# Nanobody designs against a Hyphomicrobiales stabilization protein

Target, a stabilization protein from Hyphomicrobiales (possibly a single domain): MRLRYQKRALKPIETALTFVAHRSPQGAAHIEASLSAAIGLISRHPHCGRKTPIPGVRRFYLTPYPYFFNYFAGEEEIVVQRFRHAARKPLSFEAR

Starting nanobody, numbered sequentially rather than by an antibody scheme: EVQLVESGGGLVQAGGSLRLSCVASGITSLSKFMAWYRQPPGNERDWVATIINERTFYADSVKGRFTVSRDNAKNTLYLQMNSLEPEDTATYYCWDLLRNIWGQGTLVTVSS

Folding the sequences together gives this model.
Amino acid sequence: MRLRYQKRALKPIETALTFVAHRSPQGAAHIEASLSAAIGLISRHPHCGRKTPIPGVRRFYLTPYPYFFNYFAGEEEIVVQRFRHAARKPLSFEAR
Amino acid sequence: EVQLVESGGGLVQAGGSLRLSCVASGITSLSKFMAWYRQPPGNERDWVATIINERTFYADSVKGRFTVSRDNAKNTLYLQMNSLEPEDTATYYCWDLLRNIWGQGTLVTVSS
Repeated sequence: MRLRYQKRALKPIETALTFVAHRSPQGAAHIEASLSAAIGLISRHPHCGRKTPIPGVRRFYLTPYPYFFNYFAGEEEIVVQRFRHAARKPLSFEAR
Repeated sequence: EVQLVESGGGLVQAGGSLRLSCVASGITSLSKFMAWYRQPPGNERDWVATIINERTFYADSVKGRFTVSRDNAKNTLYLQMNSLEPEDTATYYCWDLLRNIWGQGTLVTVSS
């Protein structure tokens, strides 16, 4: 299973981690570990994320951190498409 | 196939210095998101430092003593460790965050 990141996912990841690291280097390290664990999990279980209205695209929340990402779960690849701050999550579950 | 291999560990007296290397193979460039972790004997793996592009961040216990750098031409990440203390004794690992790939580790032993 190939893993790929779209450009529109990478920049937000960098921005979020850098922002947190300036305030709490250890806090950023925890989010880094959570993201990497999530990537490991979806690589083994591509369909563990929540369904979205777009076929093949799923959403994974980095609980307890206020971030999520969308990914495409194809037959031969996982594509991380979008990484965003989940404002006031977990109260906001969207079916998009 | 991407692999990370750490080297440069060894036995050093307190106050000494070591430079660790982490060479990445199977890729054309290092990931923008790399980190160093360490596992002291009998303990869990602890975060040491992270590099995101050109920005570096350090755990409080190593700040001012350790420096992360990279050489993209050699696909190599470095950890310069100065003023080493016995509490720095651990197996040191490099980590590619985006690929979730760990090296096998290199042992650093700091004696009194």

All structures and binding effects described here are computed estimates that await experimental confirmation.

Design 1. L98Y, in the binder's CDR3, was predicted to weaken binding. Leucine had rested against target Y5 and L10, and its backbone had hydrogen-bonded to Y5, a strand residue. Tyrosine kept both side-chain contacts, but the hydrogen bond disappeared, as did the contact of binder L97 with target E32. The larger ring may have shifted the loop. The starting sequence remained the working design.

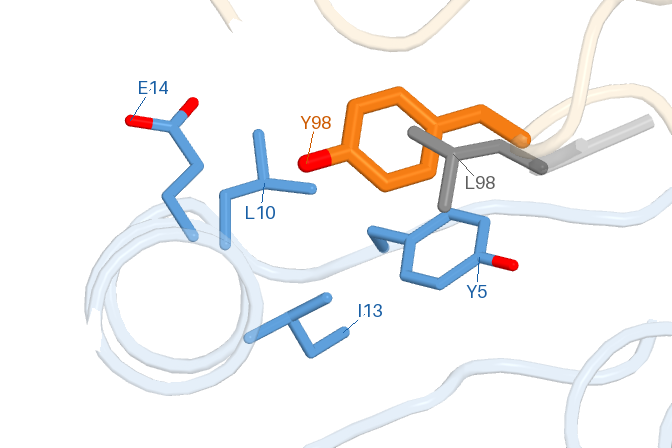
L98Y with target Y5, L10, I13 and E14, showing the old side chain in gray, the new one in orange and target residues in blue. The close-ups each come from a single predicted structure, whose polar contacts are dashed; the text counts only contacts that most of the models share.

Design 2. With L98D, computed binding fell sharply. The binder could no longer be placed reliably on the target. Aspartate probably paid a high cost for bringing a charge to the largely nonpolar surface of target Y5 and L10, and the change was discarded.

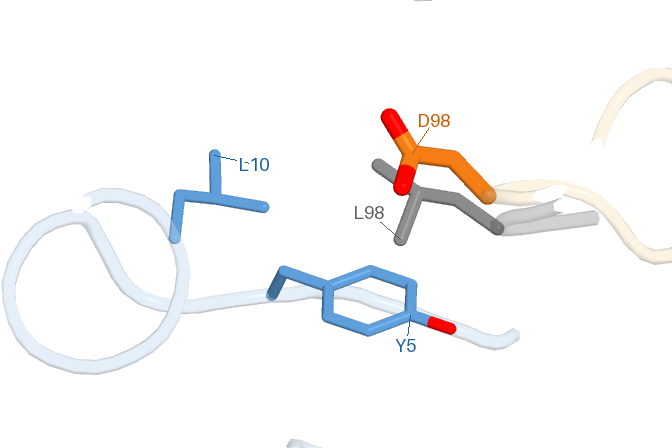
L98D laid onto the earlier design's pose, with target Y5 and L10.

Design 3. F33N, in CDR1, was predicted to destabilize the complex greatly. Phenylalanine had covered I13, E14 and L17 on a target helix, whereas asparagine only grazed E14. Binder L98 gained contact with target I13, but this apparently could not replace the ring's hydrophobic coverage. F33 was retained.

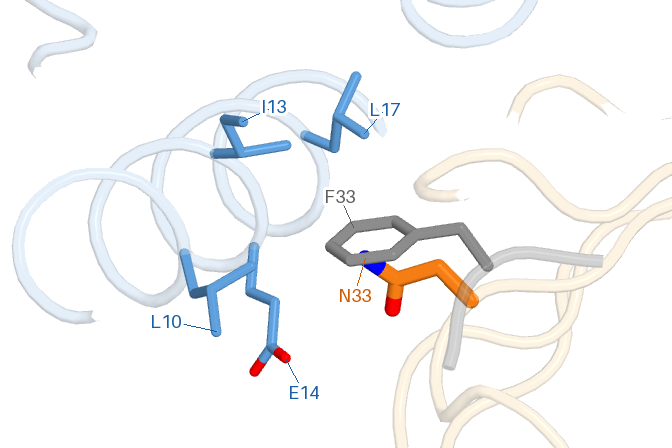
F33N with target L10, I13, E14 and L17.

Design 4. The L98F design was predicted to bind worse. Like tyrosine, phenylalanine touched target Y5 and L10 but lost the backbone hydrogen bond to Y5. Binder L97 again left target E32, and binder N53 lost its hydrogen bond to target E14. This pointed to the ring, rather than tyrosine's hydroxyl, as the difficulty, and leucine stayed.

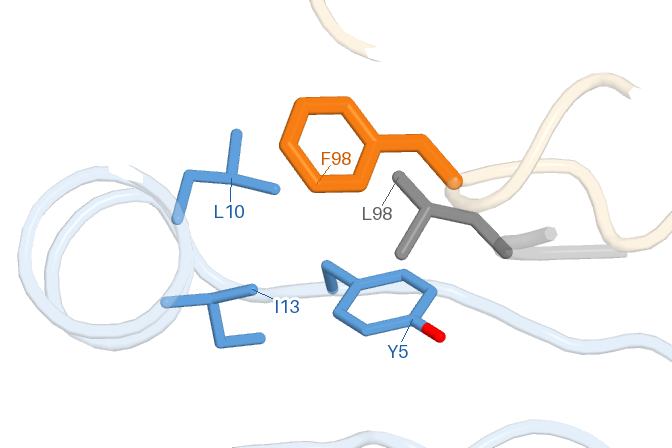
L98F with target Y5, L10 and I13.

Design 5. I52P, in CDR2, sent computed binding far down. Isoleucine had lain against target E14 and L17, while proline made no consistent contact with the target. Proline has less reach and restricts the backbone, either of which could have spoiled the fit. The change was dropped.

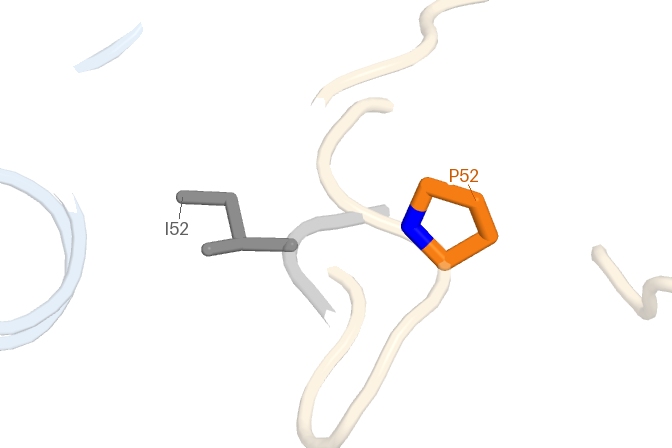
I52P, with the old binder laid onto the new pose and no target residue close enough to be drawn.

Design 6. L97N, in CDR3, was predicted to weaken binding severely. Leucine had touched target E32 and L35, and with asparagine no dependable binding arrangement emerged. The amide may have fitted this spot poorly, although there were no reliable contacts to confirm that. The working design was unchanged.

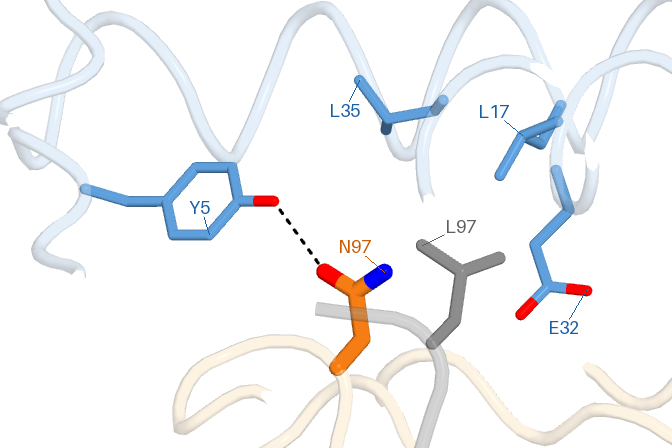
L97N with target Y5, L17, E32 and L35.

Design 7. Computed binding also went down steeply with L97K. Lysine might in principle have paired with target E32, which leucine had contacted, but the binder's position became uncertain. A nearby opposite charge was apparently not enough to accommodate the long side chain, and lysine was not kept.

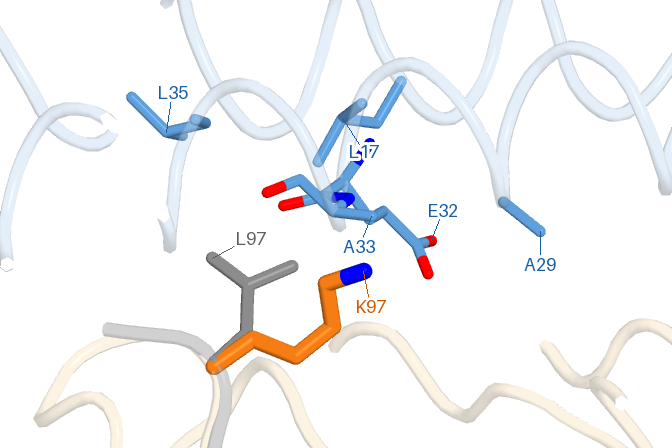
L97K laid onto the earlier design's pose, with target L17, A29, E32, A33 and L35.

Design 8. The CDR2 change N53I was predicted to destabilize the complex substantially. Asparagine had hydrogen-bonded to target E14, which an isoleucine side chain cannot do, and the modelled complex became unreliable. The missing bond or the effect of a branched residue on the loop could have been responsible. N53 stayed.

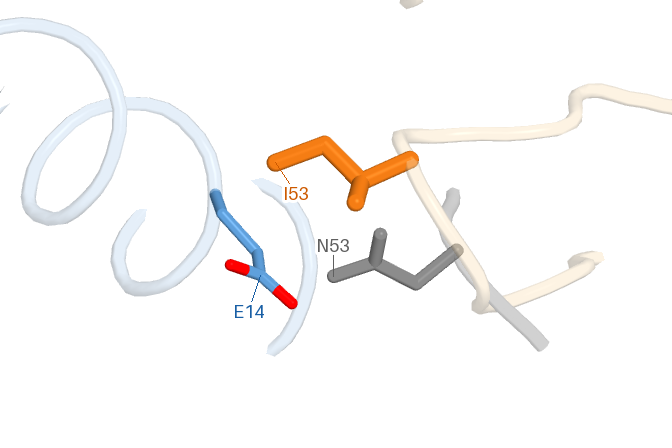
N53I with target E14.

Design 9. With L98R, the nanobody was predicted to bind much worse. Leucine's contacts with target Y5 and L10 gave way to a poorly defined complex. Taken with the aspartate result, this suggested that the site disfavored charge of either sign. Arginine was rejected.

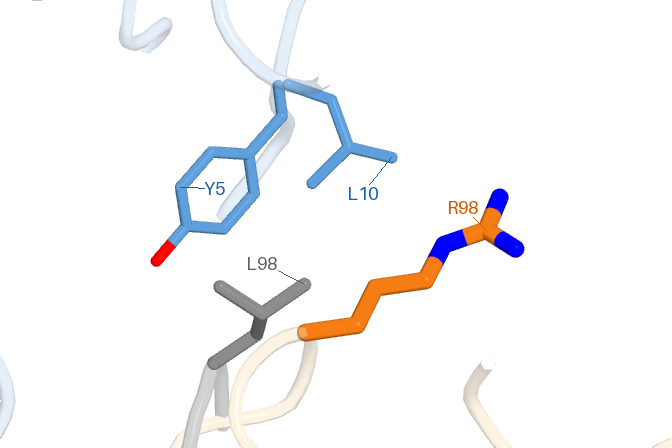
L98R with target Y5 and L10.

Design 10. L97Q caused a large drop in computed binding and was not adopted. No trustworthy arrangement replaced the one in which leucine met target E32 and L35. Asparagine, lysine and glutamine all carry polar groups beyond the first side-chain carbon, and the site may have lacked a suitable place for them.

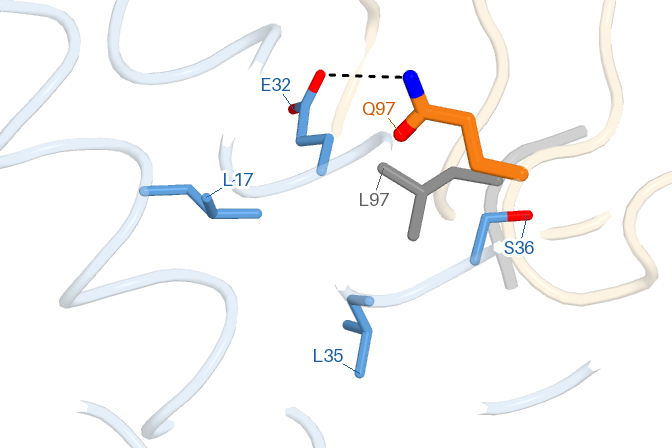
L97Q with target L17, E32, L35 and S36.

Design 11. I52F was predicted to weaken binding greatly. Although the residue remained hydrophobic, the binder lost its well-defined position. The space beside target E14 and L17 seemed to suit the shape of isoleucine, which was retained, better than either proline or a broad ring.

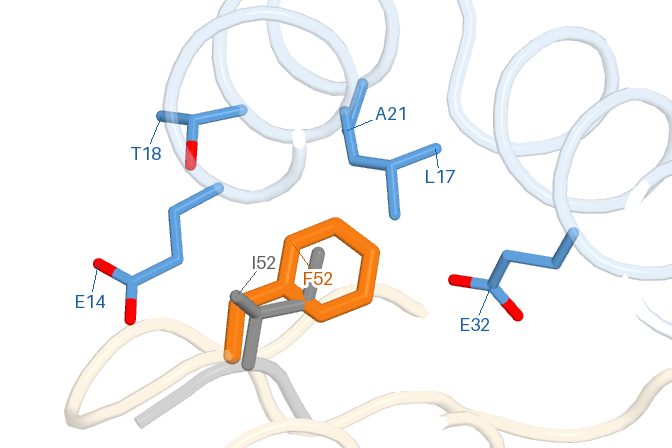
I52F with target E14, L17, T18, A21 and E32.

Design 12. With R55K, in CDR2, computed binding went up. Lysine kept arginine's positive charge and its contact with target T18, and binder F57 now reached T18 as well. The slimmer side chain may have let F57 settle closer to the helix, although the contacts changed too little to establish this. The R55K sequence became the working design.

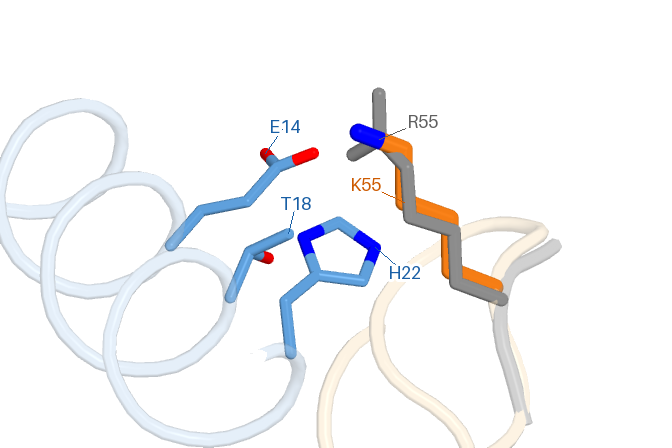
R55K with target E14, T18 and H22.

Design 13. L98Y, now added to R55K, was predicted to destabilize the complex severely. In the working design, leucine touched target Y5 and hydrogen-bonded to it through the backbone. Tyrosine gave up both interactions, instead touching target L10 and hydrogen-bonding to E14, while binder L97 lost target E32. The new bond apparently did not make up for leaving the strand, and the change was discarded.

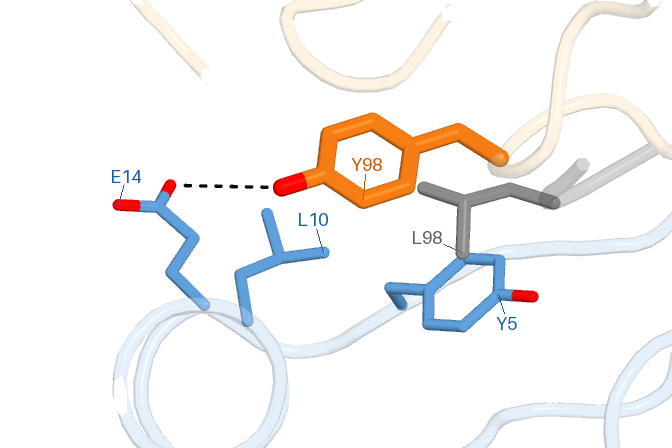
L98Y in the R55K background, with target Y5, L10 and E14.

Design 14. F33E lowered computed binding sharply, leaving the binder without a reliable placement. It exchanged the ring that covered target I13, E14 and L17 for a negative charge. Both burial near the hydrophobic residues and repulsion from E14 were plausible costs, and F33 remained.

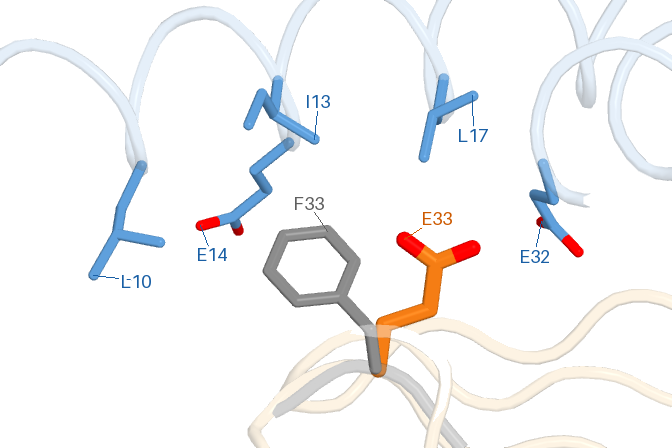
F33E laid onto the earlier design's pose, with target L10, I13, E14, L17 and E32.

Design 15. The F33Q design was predicted to bind worse and was set aside. Glutamine only brushed target I13, E14 and L17. Binder K32 gained a salt bridge to target E14, and binder L98 reached I13. However, binder T50 no longer lay against target E32, and binder K55 and F57 both left T18. A long, neutral side chain seemed less disruptive than asparagine or glutamate, but still did not fill the ring's place.

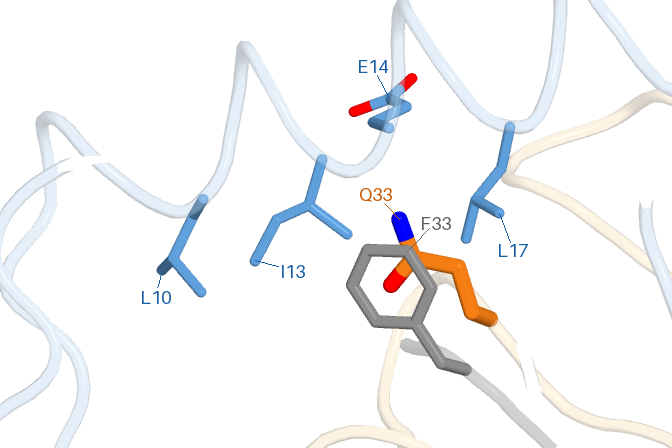
F33Q with target L10, I13, E14 and L17.

Design 16. W95Y, in CDR3, brought computed binding down. Tryptophan had spanned target E32, A33 and S36, whereas tyrosine reached only S36, to which it also hydrogen-bonded. Binder F57 gained target P25 and A28 but lost T18, and binder L98 gained target L10 but lost its backbone bond to Y5. The broader ring probably supported the interface better, and W95 was kept.

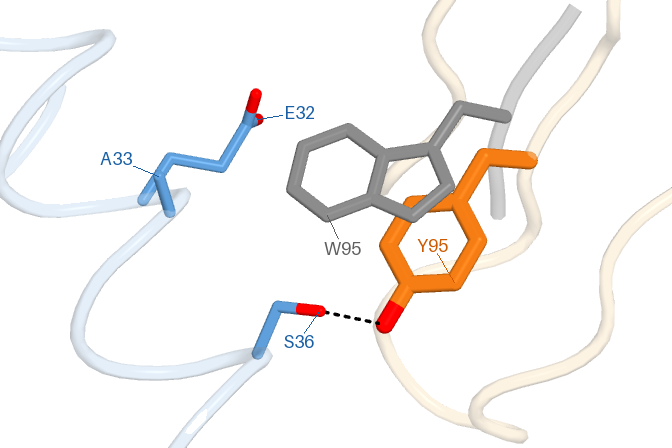
W95Y with target E32, A33 and S36.

Design 17. Y58F, in CDR2, left computed binding essentially unchanged. Both residues made only glancing contact with target P25, so the hydroxyl appeared to contribute little. Binder F57 lost its contact with target T18 at no evident cost. The working design kept tyrosine.

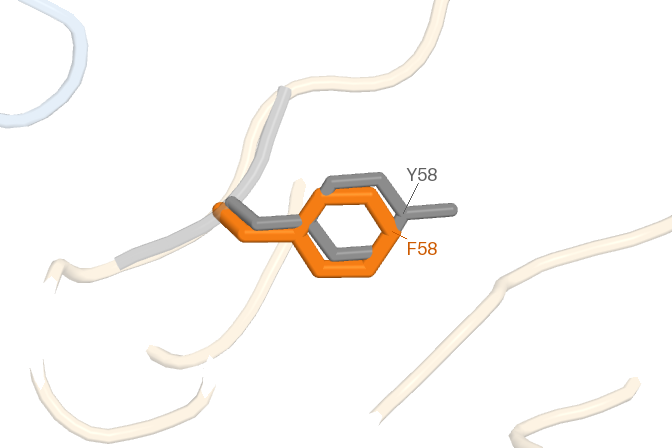
Y58F, with no target residue close enough to be drawn.

Design 18. L98W was predicted to weaken binding greatly. Tryptophan touched target L10 but lost both of leucine's interactions with Y5, and binder L97 again parted from target E32. Every aromatic replacement at this position had removed the backbone hydrogen bond, suggesting that rings displaced the loop from the target strand. Leucine was retained.

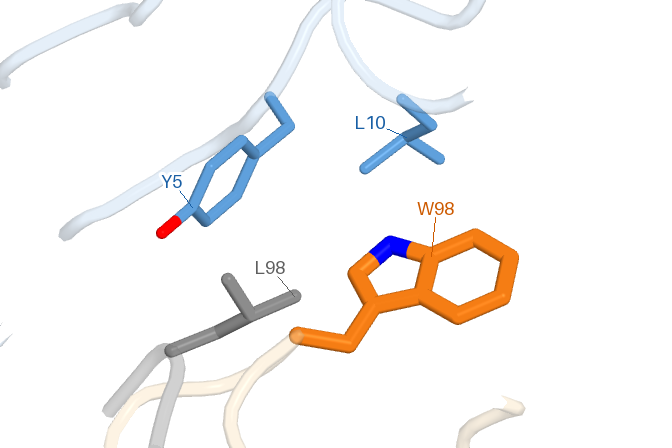
L98W with target Y5 and L10.

Design 19. L97S was predicted to strengthen binding. In the working design, leucine touched target E32 and made a backbone hydrogen bond to target S36. Serine preserved both and added a hydrogen bond to E32. Binder T50 lost its contact and hydrogen bond with E32, while binder F57 traded target T18 for P25 and A28. Serine's short side chain may have positioned a hydrogen-bond donor where asparagine, lysine and glutamine could not fit. The change was carried forward.

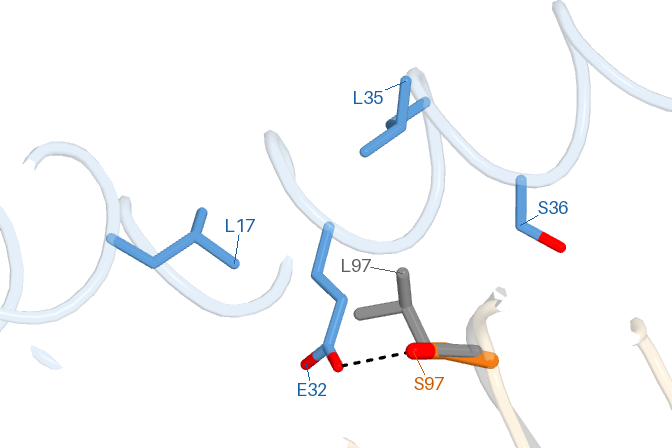
L97S with target L17, E32, L35 and S36.

The best design overall, R55K/L97S, was predicted to bind much better than the starting nanobody, with a confidently modelled interface.

Final sequence: EVQLVESGGGLVQAGGSLRLSCVASGITSLSKFMAWYRQPPGNERDWVATIINEKTFYADSVKGRFTVSRDNAKNTLYLQMNSLEPEDTATYYCWDSLRNIWGQGTLVTVSS

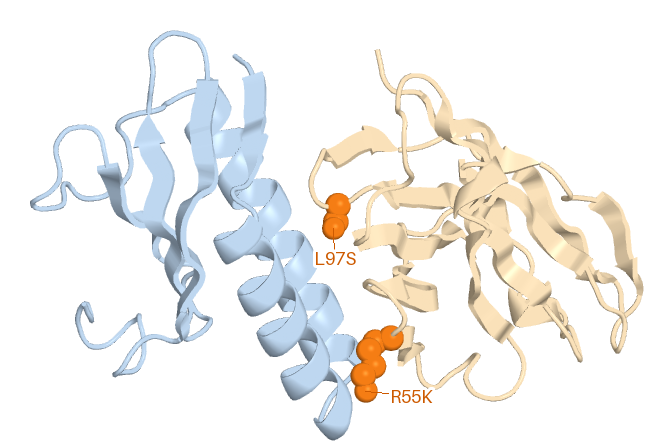
The final complex, with the target in pale blue, the binder in pale orange and the changed side chains, K55 and S97, as orange spheres.

The predictions favored closely fitted hydrophobic side chains along the target's helical surface: binder F33 over target I13, E14 and L17, I52 against E14 and L17, and the broad W95 ring across E32, A33 and S36. Binder W47 covered target P25, Q26 and A29, and F57 covered A21, P25 and A28, although neither was varied. At the target strand, the preference was for leucine at binder position 98, with its backbone bonded to Y5.

Among polar residues, the predictions favored serine at binder position 97 beside target E32, and lysine over arginine at 55 beside T18. Binder N100, also never varied, hydrogen-bonded to target S36. Asparagine was preferred to isoleucine at 53, although its bond to target E14 was not among the final contacts, and position 58 accepted tyrosine or phenylalanine. The predictions argued against polar replacements at 33, proline or phenylalanine at 52, tyrosine at 95, longer polar side chains at 97, and aromatic or charged residues at 98.